# Side-chain preferences of a minibinder against CqsS

The starting design is an 85-residue minibinder that lays its first and third helices against a mostly helical patch of the CAI-1 autoinducer sensor kinase/phosphatase CqsS from Bacteroidota.

Target sequence, possibly a single domain: MTQVRKVLVAEDSSVIINLTKNVLMFENYHITAVKNGKQVLEKLAKEDFDLILMDINMPEMDGIECTTAIRALENPNKANIPIVAITGNYKNYTMDDFKKAGLNDYVQKPLDYDHLLATVKKHLS

Starting binder: NEAEGMTPEEIEDVDRAYYSLVARIADLLKQPMTEAALREVRRLRAAVQGALDTPDGEQLRIAADGLYRKAERAHREYQRQEGAQ

Binder Tyr19, Val22, Leu60 and Ala63 gather around target Leu19. Binder Asp56 hydrogen-bonds to target Ser13, and binder Gln59 to the backbone of target Leu111. Every structure and binding effect described here is computed, not measured.

Each step mutates the parent sequence, meaning the best design so far, and is compared with it. Residues belong to the binder unless marked as the target's.

## Step 1: Valine in place of Gln59

Besides making its hydrogen bond, Gln59 on helix 3 touches target Leu19, Pro110 and Leu111. The valine variant is predicted to bind worse. It cannot be placed reliably, but a likely cause is that valine's side chain cannot hydrogen-bond.

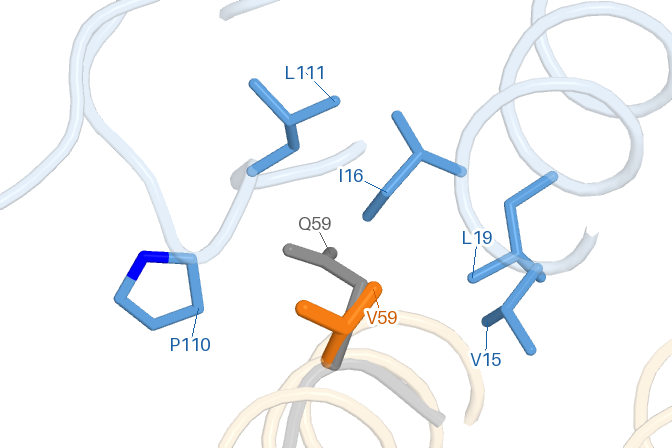
Valine (orange) in place of Gln59 (gray), overlaid on the parent's pose, with target Leu19, Pro110 and Leu111 in blue. These views use one predicted model apiece and draw its polar contacts as dashes; the description keeps to bonds found in a majority of the models.

## Step 2: Glutamate in place of Lys30

Lys30 on helix 1 rests against target Phe26. Reversing its charge leaves predicted binding about the same, and the parent sequence stays. Glutamate only grazes the ring, suggesting that the lysine contact contributes little.

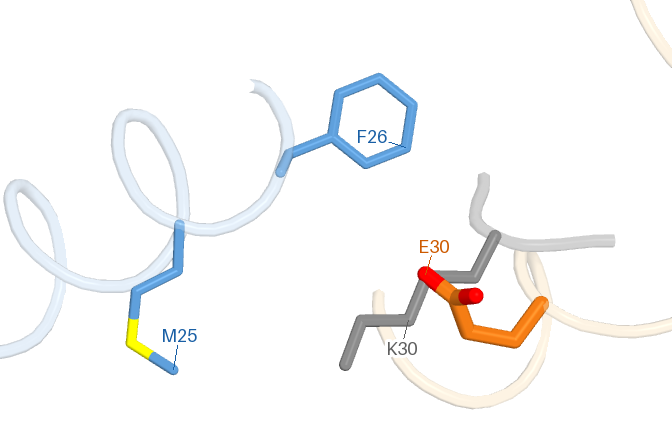
Glutamate in place of Lys30, beside target Met25 and Phe26.

## Step 3: Arginine in place of Asp13

Asp13 on helix 1 has no lasting contact with the target. With arginine, the design scores far above the parent sequence and replaces it. Arginine makes no lasting contact either, so contacts do not explain the gain. Its greater helix propensity may contribute.

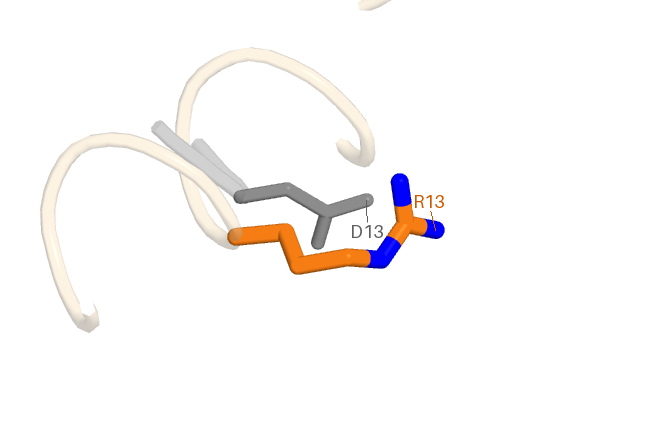
Arginine in place of Asp13, with no target residue near enough to show.

## Step 4: Phenylalanine in place of Ala26

Ala26 on helix 1 just reaches target Asn22. Phenylalanine is predicted to stabilize the complex and is carried forward. The ring lies against target Asn22 and Val23, probably covering surface that alanine leaves open.

Elsewhere, Leu29 meets target Phe26, and Tyr19 moves its hydrogen bond from the backbone of target Asn18 to target Asn22. Asp15 eases away from target Val15, and Lys70 loses a salt bridge to target Asp114.

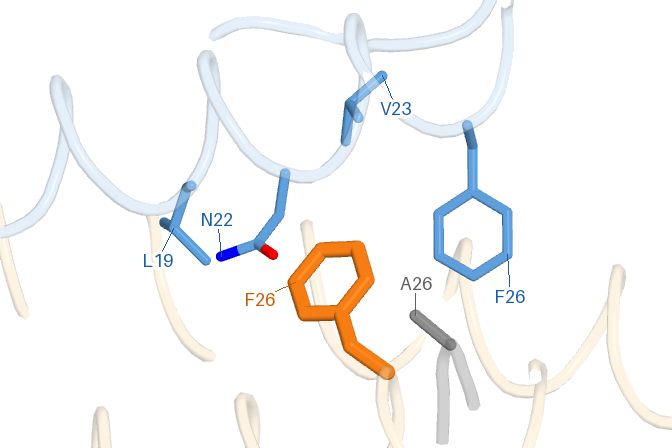
Phenylalanine in place of Ala26, near target Asn22 and Val23.

## Step 5: Aspartate in place of Glu10, phenylalanine in place of Tyr19, leucine in place of Phe26

On helix 1, Glu10 has no steady partner, Tyr19 touches target Asn18 and Leu19 while bonding to target Asn22, and Phe26 covers target Asn22 and Val23. The combination scores below the parent sequence.

Asp10 remains unpaired, and Phe19 keeps the packing without the hydrogen bond. Leu26 trades target Val23 for target Phe26, while Asp15 regains target Val15. Either lost contact could matter, but the effects cannot be separated.

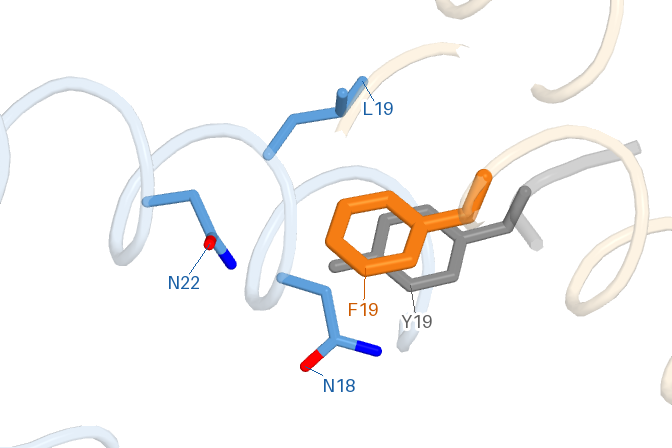
Phenylalanine in place of Tyr19, with target Asn18, Leu19 and Asn22.

## Step 6: Methionine in place of Phe26

Here only the ring covering target Asn22 and Val23 is replaced. By the model, the variant is less likely to bind. Methionine touches target Leu19 and Asn22 but, like alanine and leucine, misses target Val23. Reaching that valine may be phenylalanine's advantage.

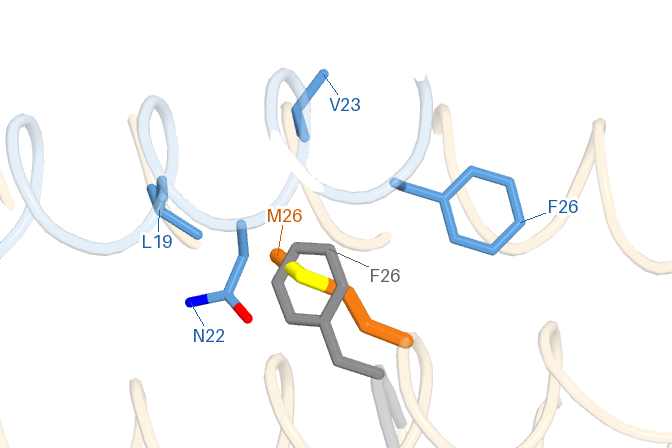
Methionine in place of binder Phe26, near target Leu19, Asn22 and Val23.

## Step 7: Tyrosine in place of Asp56

Asp56 on helix 3 hydrogen-bonds to target Ser13 and touches target Val15. Tyrosine is predicted to destabilize the complex greatly. It leans on the serine without bonding and leaves the valine. Losing a compact hydrogen-bond acceptor apparently outweighs a new salt bridge between Arg69 and target Asp114.

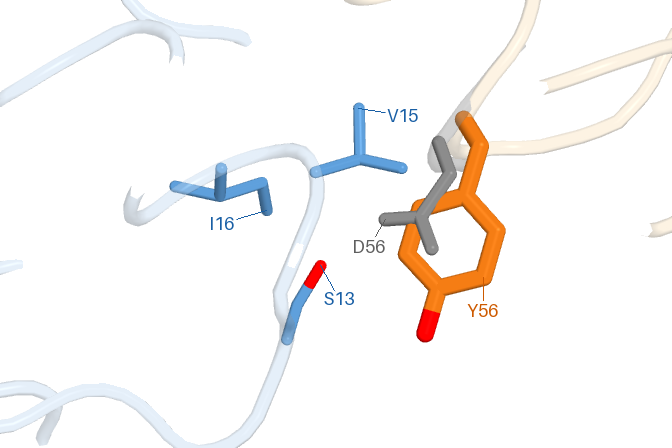
Tyrosine in place of Asp56, with target Ser13, Val15 and Ile16.

## Step 8: Proline in place of Glu58

Glu58 on helix 3 sits against target Pro110. The proline variant scores far below the parent sequence. The contact disappears, and proline, lacking a backbone amide hydrogen, may distort the helix next to Gln59.

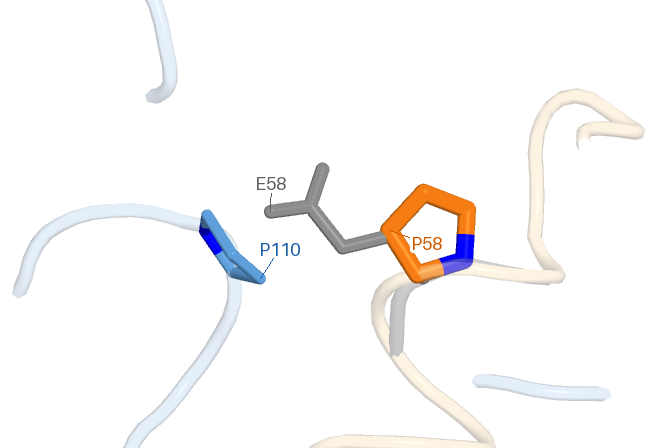
Proline in place of Glu58, near target Pro110.

## Step 9: Phenylalanine in place of Asp15

Asp15 on helix 1 brushes target Val15. With phenylalanine, the design is predicted to bind much worse. The ring does settle against the valine, so the contacts leave this loss unexplained.

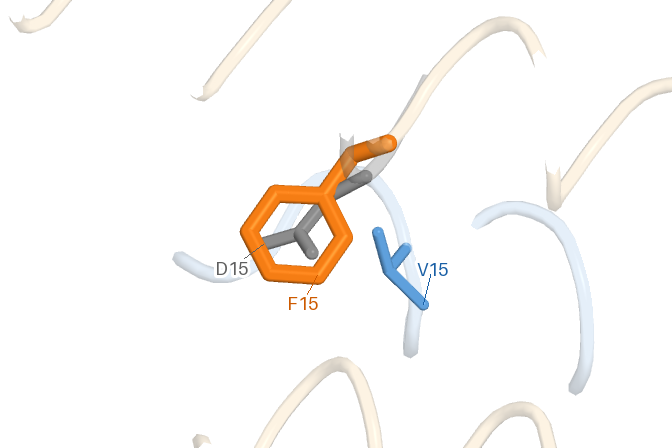
Phenylalanine in place of Asp15, beside target Val15.

## Step 10: Methionine in place of Arg16, phenylalanine in place of Tyr19, tyrosine in place of Lys30

Along helix 1, Arg16 has no persistent contact, Tyr19 engages target Asn18, Leu19 and Asn22, and Lys30 touches target Phe26. The triple variant is predicted to bind better and becomes the parent sequence.

Met16 reaches target Ser14, Phe19 retains target Asn18 and Leu19 but gives up the hydrogen bond, and Tyr30 lies against target Phe26. Added packing and aromatic pairing may help, though no single mutation can be credited.

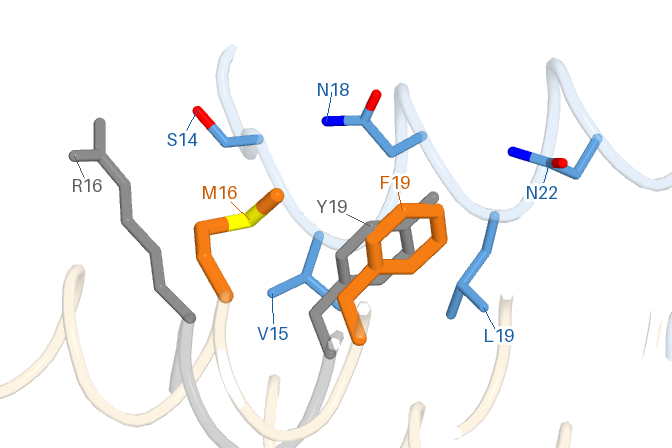
Phenylalanine in place of Tyr19 and methionine in place of Arg16, with target Ser14, Asn18 and Leu19.

## Step 11: Glycine in place of Ala63

Ala63 on helix 3 nestles against target Leu19 and Tyr113. Glycine is predicted to destabilize the complex. It keeps only a faint contact with the tyrosine. Lost packing and a more flexible helix probably outweigh the contacts gained by Gln59, Leu67 and Arg73 with target Leu19, Tyr113 and Asp114, respectively.

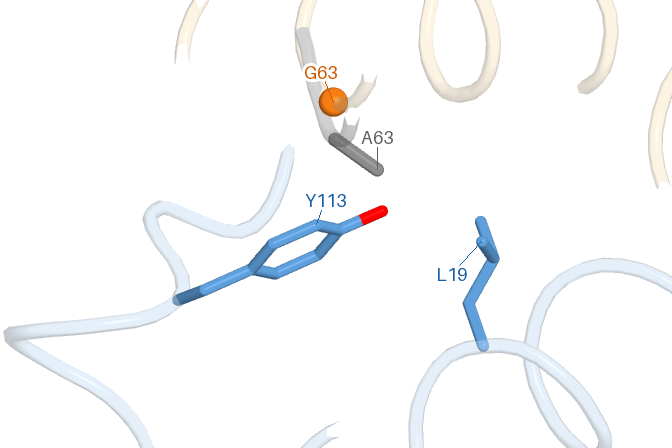
Glycine in place of Ala63, with target Leu19 and Tyr113.

## Step 12: Asparagine in place of Phe19

Phe19 lies across target Asn18 and Leu19. The asparagine variant scores about level with the parent sequence and is not kept. Asn19 leaves the leucine but hydrogen-bonds to target Asn18, and Arg73 forms a salt bridge with target Asp114. These polar contacts may offset the lost ring.

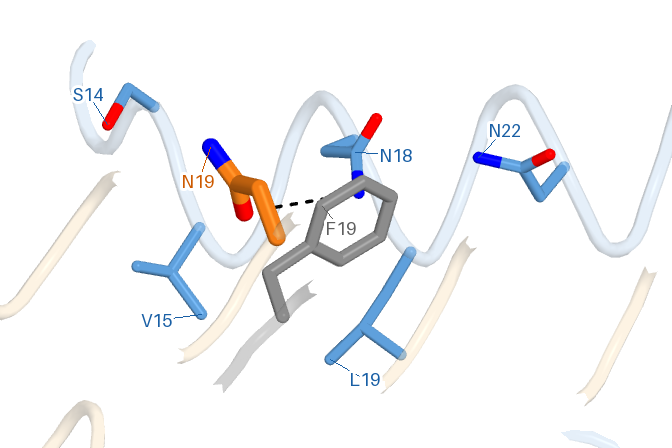
Asparagine in place of Phe19, near target Asn18 and Leu19.

## Step 13: Serine in place of Glu12

Glu12 on helix 1 hydrogen-bonds to target Ser14. Predicted binding is essentially unchanged with serine, and Glu12 stays. The shorter side chain holds no contact, which suggests that this bond is dispensable.

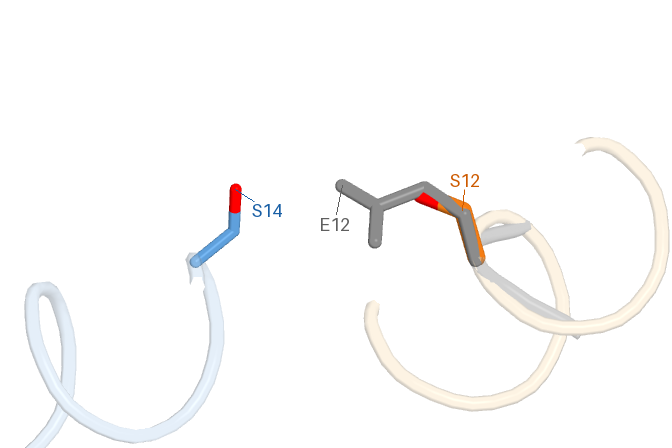
Serine in place of Glu12, near target Ser14.

## Step 14: Isoleucine in place of Gln59

Gln59 touches target Pro110 and Leu111, bonding to the latter's backbone. Isoleucine makes the design far less likely to bind, by the model. It contacts target Ile16 instead of the loop. Together with the valine result, this suggests that the loop needs glutamine's reach and amide group.

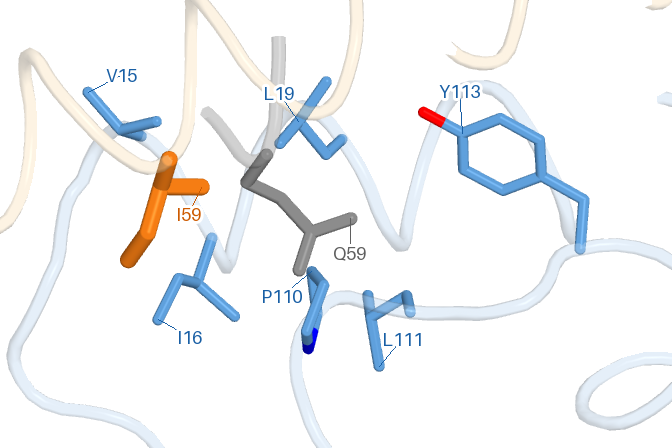
Isoleucine in place of Gln59, with target Ile16, Pro110 and Leu111.

## Step 15: Isoleucine in place of Phe19, tyrosine in place of Leu60, arginine in place of Ile62

Phe19 meets target Asn18 and Leu19. On helix 3, Leu60 covers target Val15 and Leu19, and Ile62 touches target Pro110. The variant is predicted to bind far worse. No reliable arrangement emerges. Bulk and charge may disrupt the nonpolar packing, but the responsible mutation is unknown.

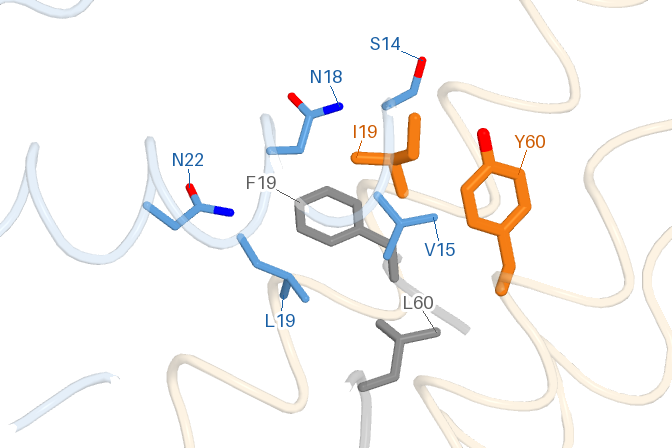
Isoleucine in place of Phe19 and tyrosine in place of Leu60, with target Val15, Asn18 and Leu19.

## Step 16: Glutamine in place of Glu12, methionine in place of Leu60, valine in place of Ile62

Glu12 bonds to target Ser14, Leu60 spans target Val15 and Leu19, and Ile62 rests on target Pro110. These mutations together score below the parent sequence.

Gln12 loses the bond, Met60 keeps only target Val15, and Val62 touches target Pro110 and Asp112. The binder shifts, bringing Tyr18 and Gln59 onto target Val15 and separating Phe19, Ala63 and Lys70 from target Leu19, Tyr113 and Glu27, respectively. Poorer coverage of target Leu19 is a plausible cause.

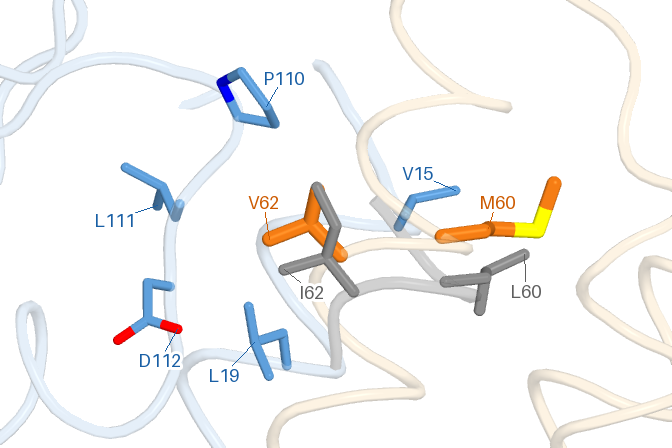
Valine in place of Ile62 and methionine in place of Leu60, with target Val15, Leu19, Pro110 and Asp112.

## The resulting design

The best design comes from step 10 and scores far above the start. It carries Arg13, Met16, Phe19, Phe26 and Tyr30.

Final binder: NEAEGMTPEEIERVDMAYFSLVARIFDLLYQPMTEAALREVRRLRAAVQGALDTPDGEQLRIAADGLYRKAERAHREYQRQEGAQ

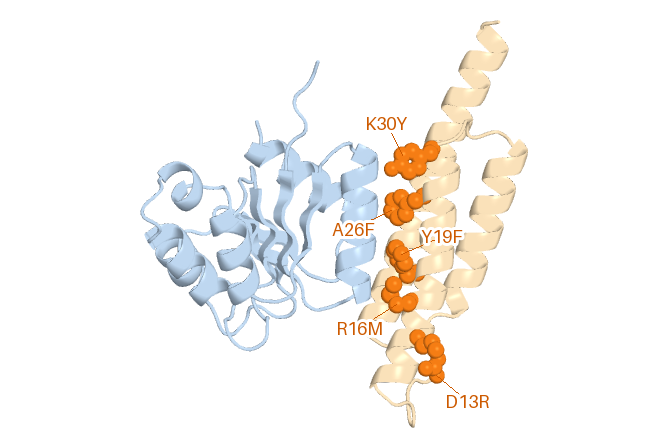
The final complex, with the target pale blue, the binder pale orange and side chains that differ from the start as orange spheres.

## What the target wants

On helix 3, the predictions favor two polar anchors: Asp56 for target Ser13, and Gln59 for the backbone of target Leu111. Beside them, Ala63 supplies a small nonpolar contact. Aliphatic Leu60 and Ile62 also appear suitable, although they are varied only in combinations.

On helix 1, the predictions favor phenylalanine at position 26, reaching target Val23, and arginine over aspartate at position 13, despite its lack of steady contact. Met16, Phe19 and Tyr30 are favored as a group, while positions 12, 19 and 30 each tolerate a polar substitution.

The predictions argue against branched nonpolar residues at position 59, proline at 58, glycine at 63, and aromatic rings in place of Asp15 or Asp56.